Student: How can a binder grip a site that mixes charged and greasy surfaces? This bacterial ribbon-helix-helix domain-containing protein offers a strand with arginines beside a leucine, and a helix bearing lysine, glutamate and alanines. The starting binder is a nanobody, and both chains are numbered sequentially.

Target: MVATARLGAERPDKPKVSRGAPARSAIEDATRPLDRMFALCPTDPSQEYKPLRRSIRLHGHSTTLRLEKAFWTVLEELAAKQGSTLAALITRIHDHCVGTDQKNLASCLRVVCLQYIETCR

Starting nanobody: DVQLVESGGGLVNPGGSLRLSCAASGRPISSLVMGWFRQAPGKEREFVVAIDADGNTLDAVSLEGRFTISRDNAKNTVYLQINSLRPEDTAVYYCASSDSNSFSALEDEGPDIYWGQGTLVTVSS

Predicted complex (target, then binder):
């Protein structure tokens, strides 16, 4: 018998990956949702938080909307999946929002973005 | 392809106004998203304002509406009207266009953006 055939006792799956890899435990140590989110987010959030004002034609009237870039990105994604223009999408959301309770359109759009991300993305 | 040439830059006093022009050739601008960016010394280039083929506009709220884009399809030219100029508006101003009918492609500086050479605006103190 190969006495100490445990020469291959160095387990093949072990040695180096854990040494070269970033400390995964730092991400796991951020167990609270906000702490974990900040550990995973890009270091320059200014792009996503940047407020952008956009003119939109609704039912023949020009109006302006101010939303943070992140919401415009989501609305454009949703419009593409609907096979519609962004203006048509926003008009449809506007008409739905008026039919429920008076809210400003920007608030309705932000809520729709959250619901889309949570349930339909 | 689209060729873009900016003009109208120069030295202006604070509180003044200036209109920049961007003459396009090679394609009609009526089918493009057109926009303006600027780069101040030592800073990254930043989005200012854009206009799409339907005439809708997008602008950075931090600029307080002082920057207005317009276009003249007959002259194949886009304009930037800058009002209430401040020393921090000193920058090289770039015209840009995108084939994508999406503000995001332009505003994100996607890989298929056509750029002009820029025109310098200096606001004296």
């Amino acid at each position: 018998m190969v006495a100490t055939a445990r020469l291959g006792a160095e387990r093949p799956d072990k040695p180096k990956v854990s040494r070269g890899a970033p400390a995964r435990s730092a991400i796991e140590d951020a167990t609270r949702p906000l702490d974990r989110m900040f550990a995973l987010c890009p270091t320059d959030p200014s792009q996503e938080y940047k407020p952008l004002r956009r003119s939109i034609r609704l039912h023949g009237h020009s109006t302006t909307l101010r939303l943070e870039k992140a919401f415009w990105t989501v609305l454009e994604e949703l419009a593409a999946k609907q096979g519609s223009t962004l203006a048509a999408l926003i008009t449809r959301i506007h008409d739905h929002c008026v039919g429920t309770d008076q809210k400003n359109l920007a608030s309705c759009l932000r809520v729709v973005c959250l619901q889309y991300i949570e349930t339909c993305r | 392809d689209v060729q873009l040439v900016e003009s109208g830059g120069g030295l202006v006093n604070p509180g003044g106004s200036l209109r920049l022009s961007c003459a396009a050739s090679g394609r009609p601008i009526s089918s493009l998203v057109m926009g303006w960016f600027r780069q101040a010394p030592g800073k990254e280039r930043e989005f200012v304002v854009a206009i799409d083929a339907d005439g809708n506009t997008l602008d950075a709220v931090s600029l307080e509406g002082r920057f207005t884009i317009s276009r003249d399809n007959a002259k194949n030219t886009v304009y930037l009207q800058i009002n209430s100029l401040r020393p921090e508006d000193t920058a090289v101003y770039y015209c840009a266009s995108s084939d994508s009918n999406s503000f995001s492609a332009l505003e994100d500086e996607g890989p298929d953006i056509y750029w002009g050479q820029g025109t310098l605006v200096t606001v004296s103190s």

Tutor: It has to pair up the polar groups it buries while covering nonpolar patches closely. All structures and outcomes here are computed rather than measured, with each effect coming from a comparison of predicted interfaces.

Student: Take Asp59Glu in CDR2. The binder's Asp59 lies against target Arg53, forming a salt bridge and a backbone hydrogen bond.

Tutor: The modelled interaction gets much weaker than in the starting design, and no reliable pose emerges. The charge is unchanged, so the extra methylene may misplace the carboxylate.

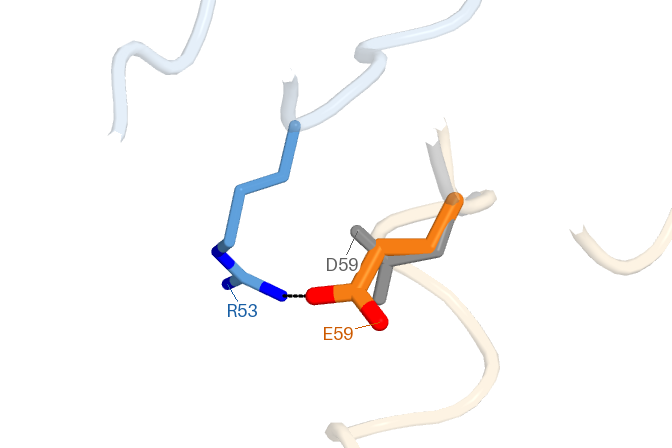
Asp59Glu near target Arg53, with the old side chain gray, the new one orange and target residues blue. In every panel, a dashed line is a polar contact in that particular model; only those that persist from model to model count as bonds in the text.

Student: What about Phe103Tyr in CDR3, where the binder's ring rests on target Arg54?

Tutor: That is predicted to impair binding severely, leaving the placement uncertain. Only a hydroxyl is added, so perhaps the ring's tip has no room or no polar partner.

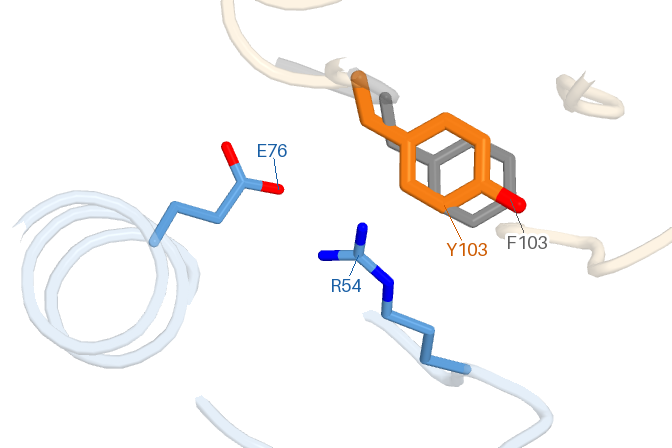
Phe103Tyr with target Arg54 and Glu76.

Student: Consider Asn56His/Thr57Ser/Ser104Tyr. The binder's Asn56 grazes target Ser55, Ile56 and Arg57, its Thr57 hydrogen-bonds to Ser55, and its Ser104 hydrogen-bonds to Glu76.

Tutor: This mutant is expected to be a far weaker binder, with no dependable docking. Tyrosine may be too large for the serine's place, but the three replacements cannot be judged separately.

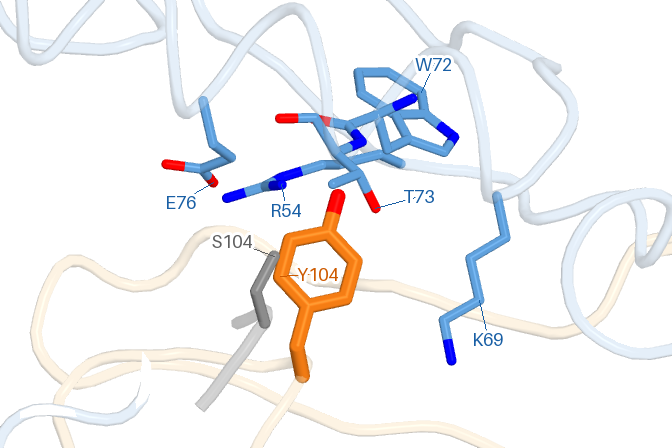
Ser104Tyr among target Arg54, Lys69, Trp72, Thr73 and Glu76.

Student: And Thr57Glu/Ser102Tyr/Phe103Trp? Besides the Thr57 and Phe103 contacts, this involves binder Ser102, which hydrogen-bonds to target Glu76.

Tutor: The combination is predicted to diminish binding sharply, and the complex has no convincing arrangement. All three side chains grow, so crowding is plausible, though its source is unclear.

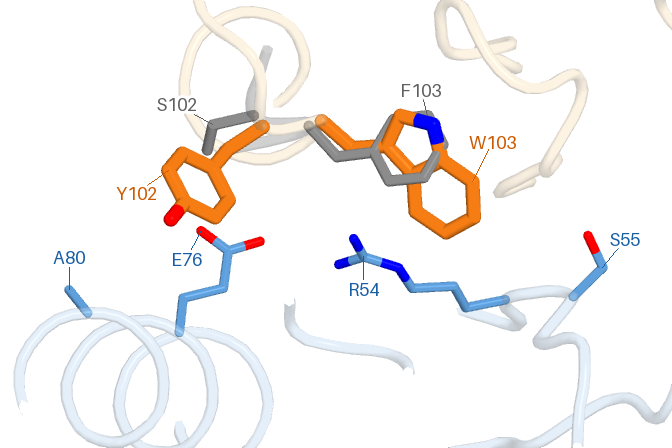
Ser102Tyr/Phe103Trp laid onto the earlier design's pose, with target Arg54, Ser55, Glu76 and Ala80.

Student: How does Glu107Pro fare? This CDR3 glutamate leans on target Lys69 and forms a salt bridge with it.

Tutor: The modelled interaction becomes far weaker, and the pose is unresolved. Proline removes the charge, but it also removes a backbone NH and restricts the loop's shape, either of which could be the trouble.

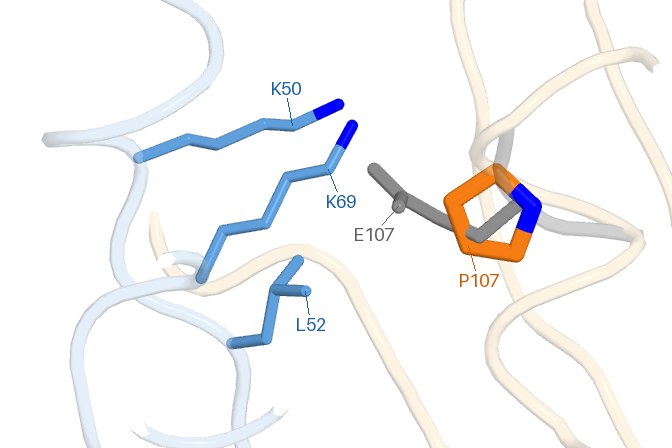
Glu107Pro laid onto the earlier design's pose, with target Lys50, Leu52 and Lys69.

Student: Now Thr57Asn/Asp59Tyr/Ser102Asn, at binder positions that touch target Ser55, Arg53 and Glu76 respectively.

Tutor: It is expected to be a much weaker binder, again without a trustworthy pose. Tyrosine cannot make the salt bridge to Arg53, although the other replacements may share the blame.

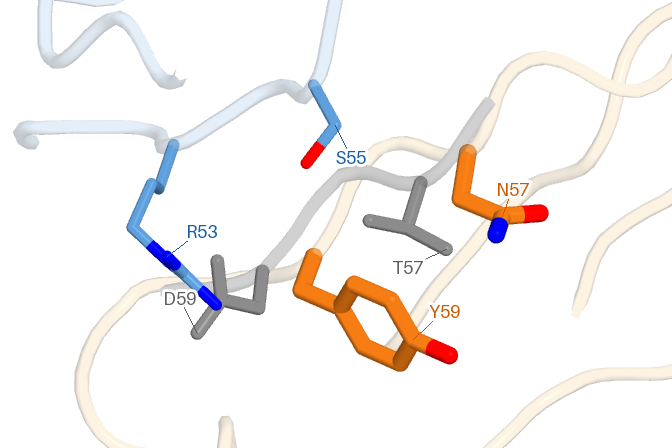
Asp59Tyr and Thr57Asn with target Arg53 and Ser55.

Student: What happens with Glu107Leu, at the glutamate paired with target Lys69?

Tutor: It is predicted to improve binding, and this mutant becomes the current lead. Leu107 lightly brushes target Leu52 and Lys69. The salt bridge is therefore dispensable in the model, which suggests that proline's problem is its backbone or shape. Leucine may suit the neighboring leucine and the lysine's hydrocarbon stem, though such faint contacts explain the gain only partly.

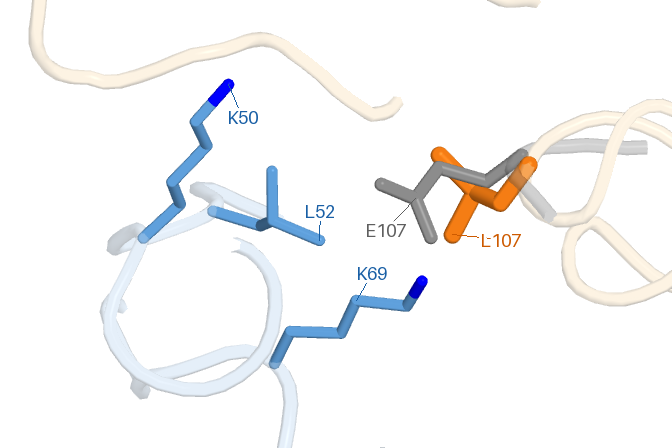
Glu107Leu with target Lys50, Leu52 and Lys69.

Student: With Leu107 kept, what does Leu58Glu do? Binder Leu58 in CDR2 nestles against target Leu52 and Arg54.

Tutor: The modelled interaction gets weaker than the current lead's, with no well-defined pose. An acid near arginine looks attractive, but this spot probably needs nonpolar contact with Leu52 and the arginine's stem.

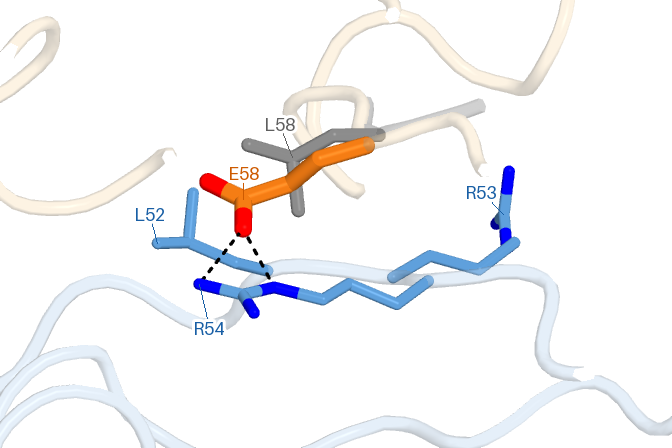
Leu58Glu with target Leu52, Arg53 and Arg54.

Student: Consider Thr57Gly/Leu58Gly/Ser104Arg. In the current lead, Thr57 makes backbone hydrogen bonds with target Ser55, Leu58 covers Leu52 and Arg54, and Ser104 bonds to Glu76.

Tutor: This set is predicted to impair binding. Gly57 keeps the backbone bonds, but Gly58 only skims target Arg53 and Arg54. Arg104 lies against Glu76 without the serine's hydrogen bond, while binder Leu107 gains a backbone hydrogen bond to Lys69. Lost packing at 58 would agree with the glutamate result, but it is not isolated here.

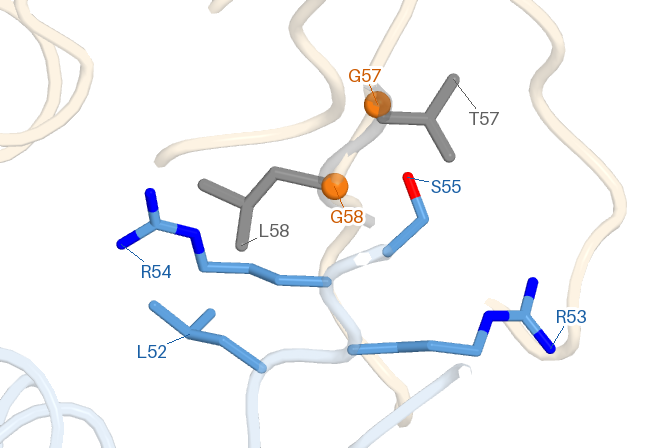
Thr57Gly/Leu58Gly along target Leu52, Arg53, Arg54 and Ser55.

Student: What of Asp59Asn, at the aspartate that bridges to target Arg53?

Tutor: Binding is predicted to diminish greatly, and no credible pose remains. Asparagine keeps the size without the charge, whereas glutamate keeps the charge without the size. Together they suggest that this position needs both.

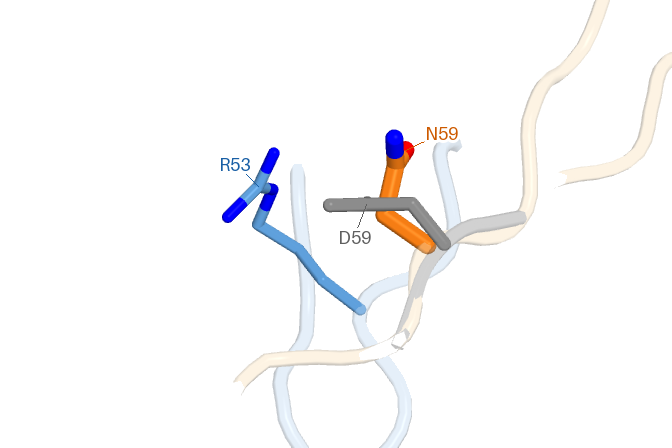
Asp59Asn with target Arg53.

Student: How about Asp99Pro/Ser102Phe/Ile113Thr, all in CDR3? Ser102 now only just reaches target Glu76, and the other two make no lasting target contact.

Tutor: The modelled interaction gets stronger, so all three replacements pass into the current lead. Phe102 settles against Glu76, Ala79 and Ala80 on the target helix, while Pro99 and Thr113 stay out of contact. Binder Asp52 gains a salt bridge with target Arg54, and binder Phe103 and Ser104 gain backbone hydrogen bonds to Glu76.

The small alanines plausibly leave a flat patch for a ring, and proline may steady the loop, but neither replacement appears alone. The earlier mutant with tyrosine at 102 also changes two other contacts, so it says little against a ring here.

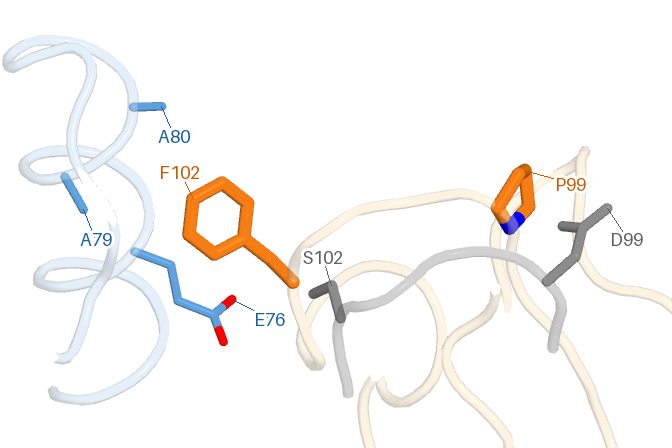
Ser102Phe and Asp99Pro, with target Glu76, Ala79 and Ala80.

Student: And Asn56Asp? This CDR2 asparagine sits at the fringe of target Arg54 and Ser55.

Tutor: The mutant is expected to be a weaker binder and is set aside. Asp56 presses against Ser55 but forms no salt bridge with Arg54. It may pay for partly burying a charge without gaining a partner.

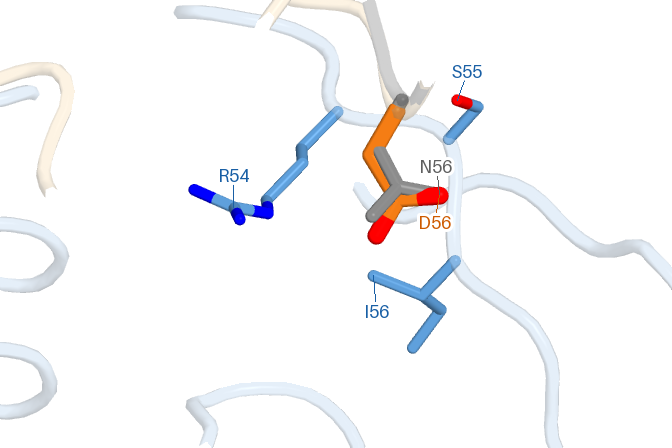
Asn56Asp with target Arg54, Ser55 and Ile56.

Student: What does Ala105Pro do? This CDR3 alanine has no persistent contact with the target.

Tutor: It is predicted to boost binding and joins the current lead. Pro105 makes no steady contact either, but the pose shifts and binder Leu107 now packs against target Leu52. The effect is presumably indirect, with proline favoring a loop shape that presents the leucine well. Compared with position 107, it shows how much a proline's effect depends on location.

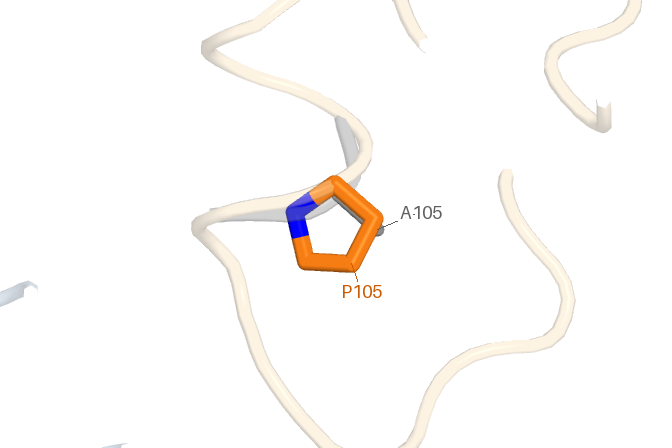
Ala105Pro, with the old binder laid onto the new pose and no target residue near enough to draw.

Student: Take Ala53Trp in the binder's CDR2, another alanine with no regular target contact.

Tutor: Predicted binding is essentially unchanged, so the current lead stays. The pose moves, yet the tryptophan finds no consistent partner. Its bulk apparently adds nothing without a surface to cover.

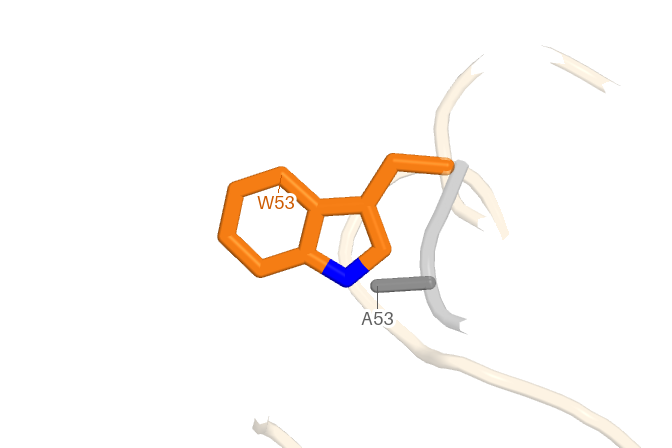
Ala53Trp, with no target residue near enough to draw.

Student: What about Thr113Ile? Binder Thr113 has no steady target contact, and this restores the starting residue.

Tutor: The modelled interaction stays about the same, and threonine is retained. Isoleucine also remains out of contact. This suggests that the earlier triple mutant owes its gain to Ser102Phe, Asp99Pro or both.

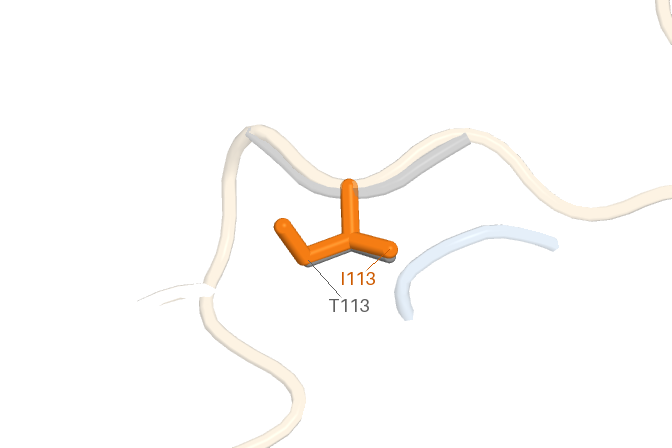
Thr113Ile, with the old binder laid onto the new pose and no target residue near enough to draw.

Student: Which design comes out best overall?

Tutor: The one carrying Asp99Pro/Ser102Phe/Ala105Pro/Glu107Leu/Ile113Thr, all in CDR3. It is expected to be a far stronger binder than the start, although its predicted interface is only moderately confident.

Final nanobody: DVQLVESGGGLVNPGGSLRLSCAASGRPISSLVMGWFRQAPGKEREFVVAIDADGNTLDAVSLEGRFTISRDNAKNTVYLQINSLRPEDTAVYYCASSPSNFFSPLLDEGPDTYWGQGTLVTVSS

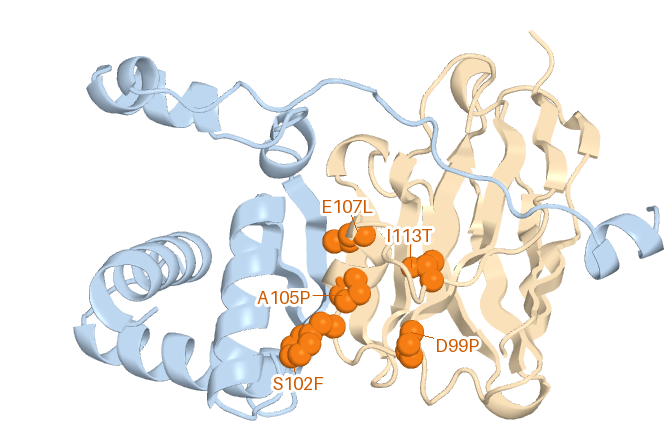
The whole final complex, with the target pale blue, the binder pale orange and side chains that differ from the start as orange spheres.

Student: So what does this target want from a binder?

Tutor: Along the target strand, the predictions favor backbone pairing of binder Thr57, Asp59 and Val61 with Ser55, Arg53 and Pro51. Position 59 needs a short acid for Arg53, and 58 suits a nonpolar side chain over Leu52 and Arg54. Binder Phe47 and Leu107 help cover target Leu52, while binder Asp52 and Phe103 meet Arg54.

On the helix, they favor binder Phe102 over Ala79 and Ala80, with Ser104 and the backbone of Phe103 hydrogen-bonding to Glu76. Binder Asp108 supplies the salt bridge to Lys69, leaving 107 free to be nonpolar. Proline is favored at 105, and at 99 as part of a combination.

They disfavor lengthening or neutralizing the binder's Asp59, adding a hydroxyl to Phe103, placing proline at 107, and putting acids at 56 or 58 merely because the target's arginines are close.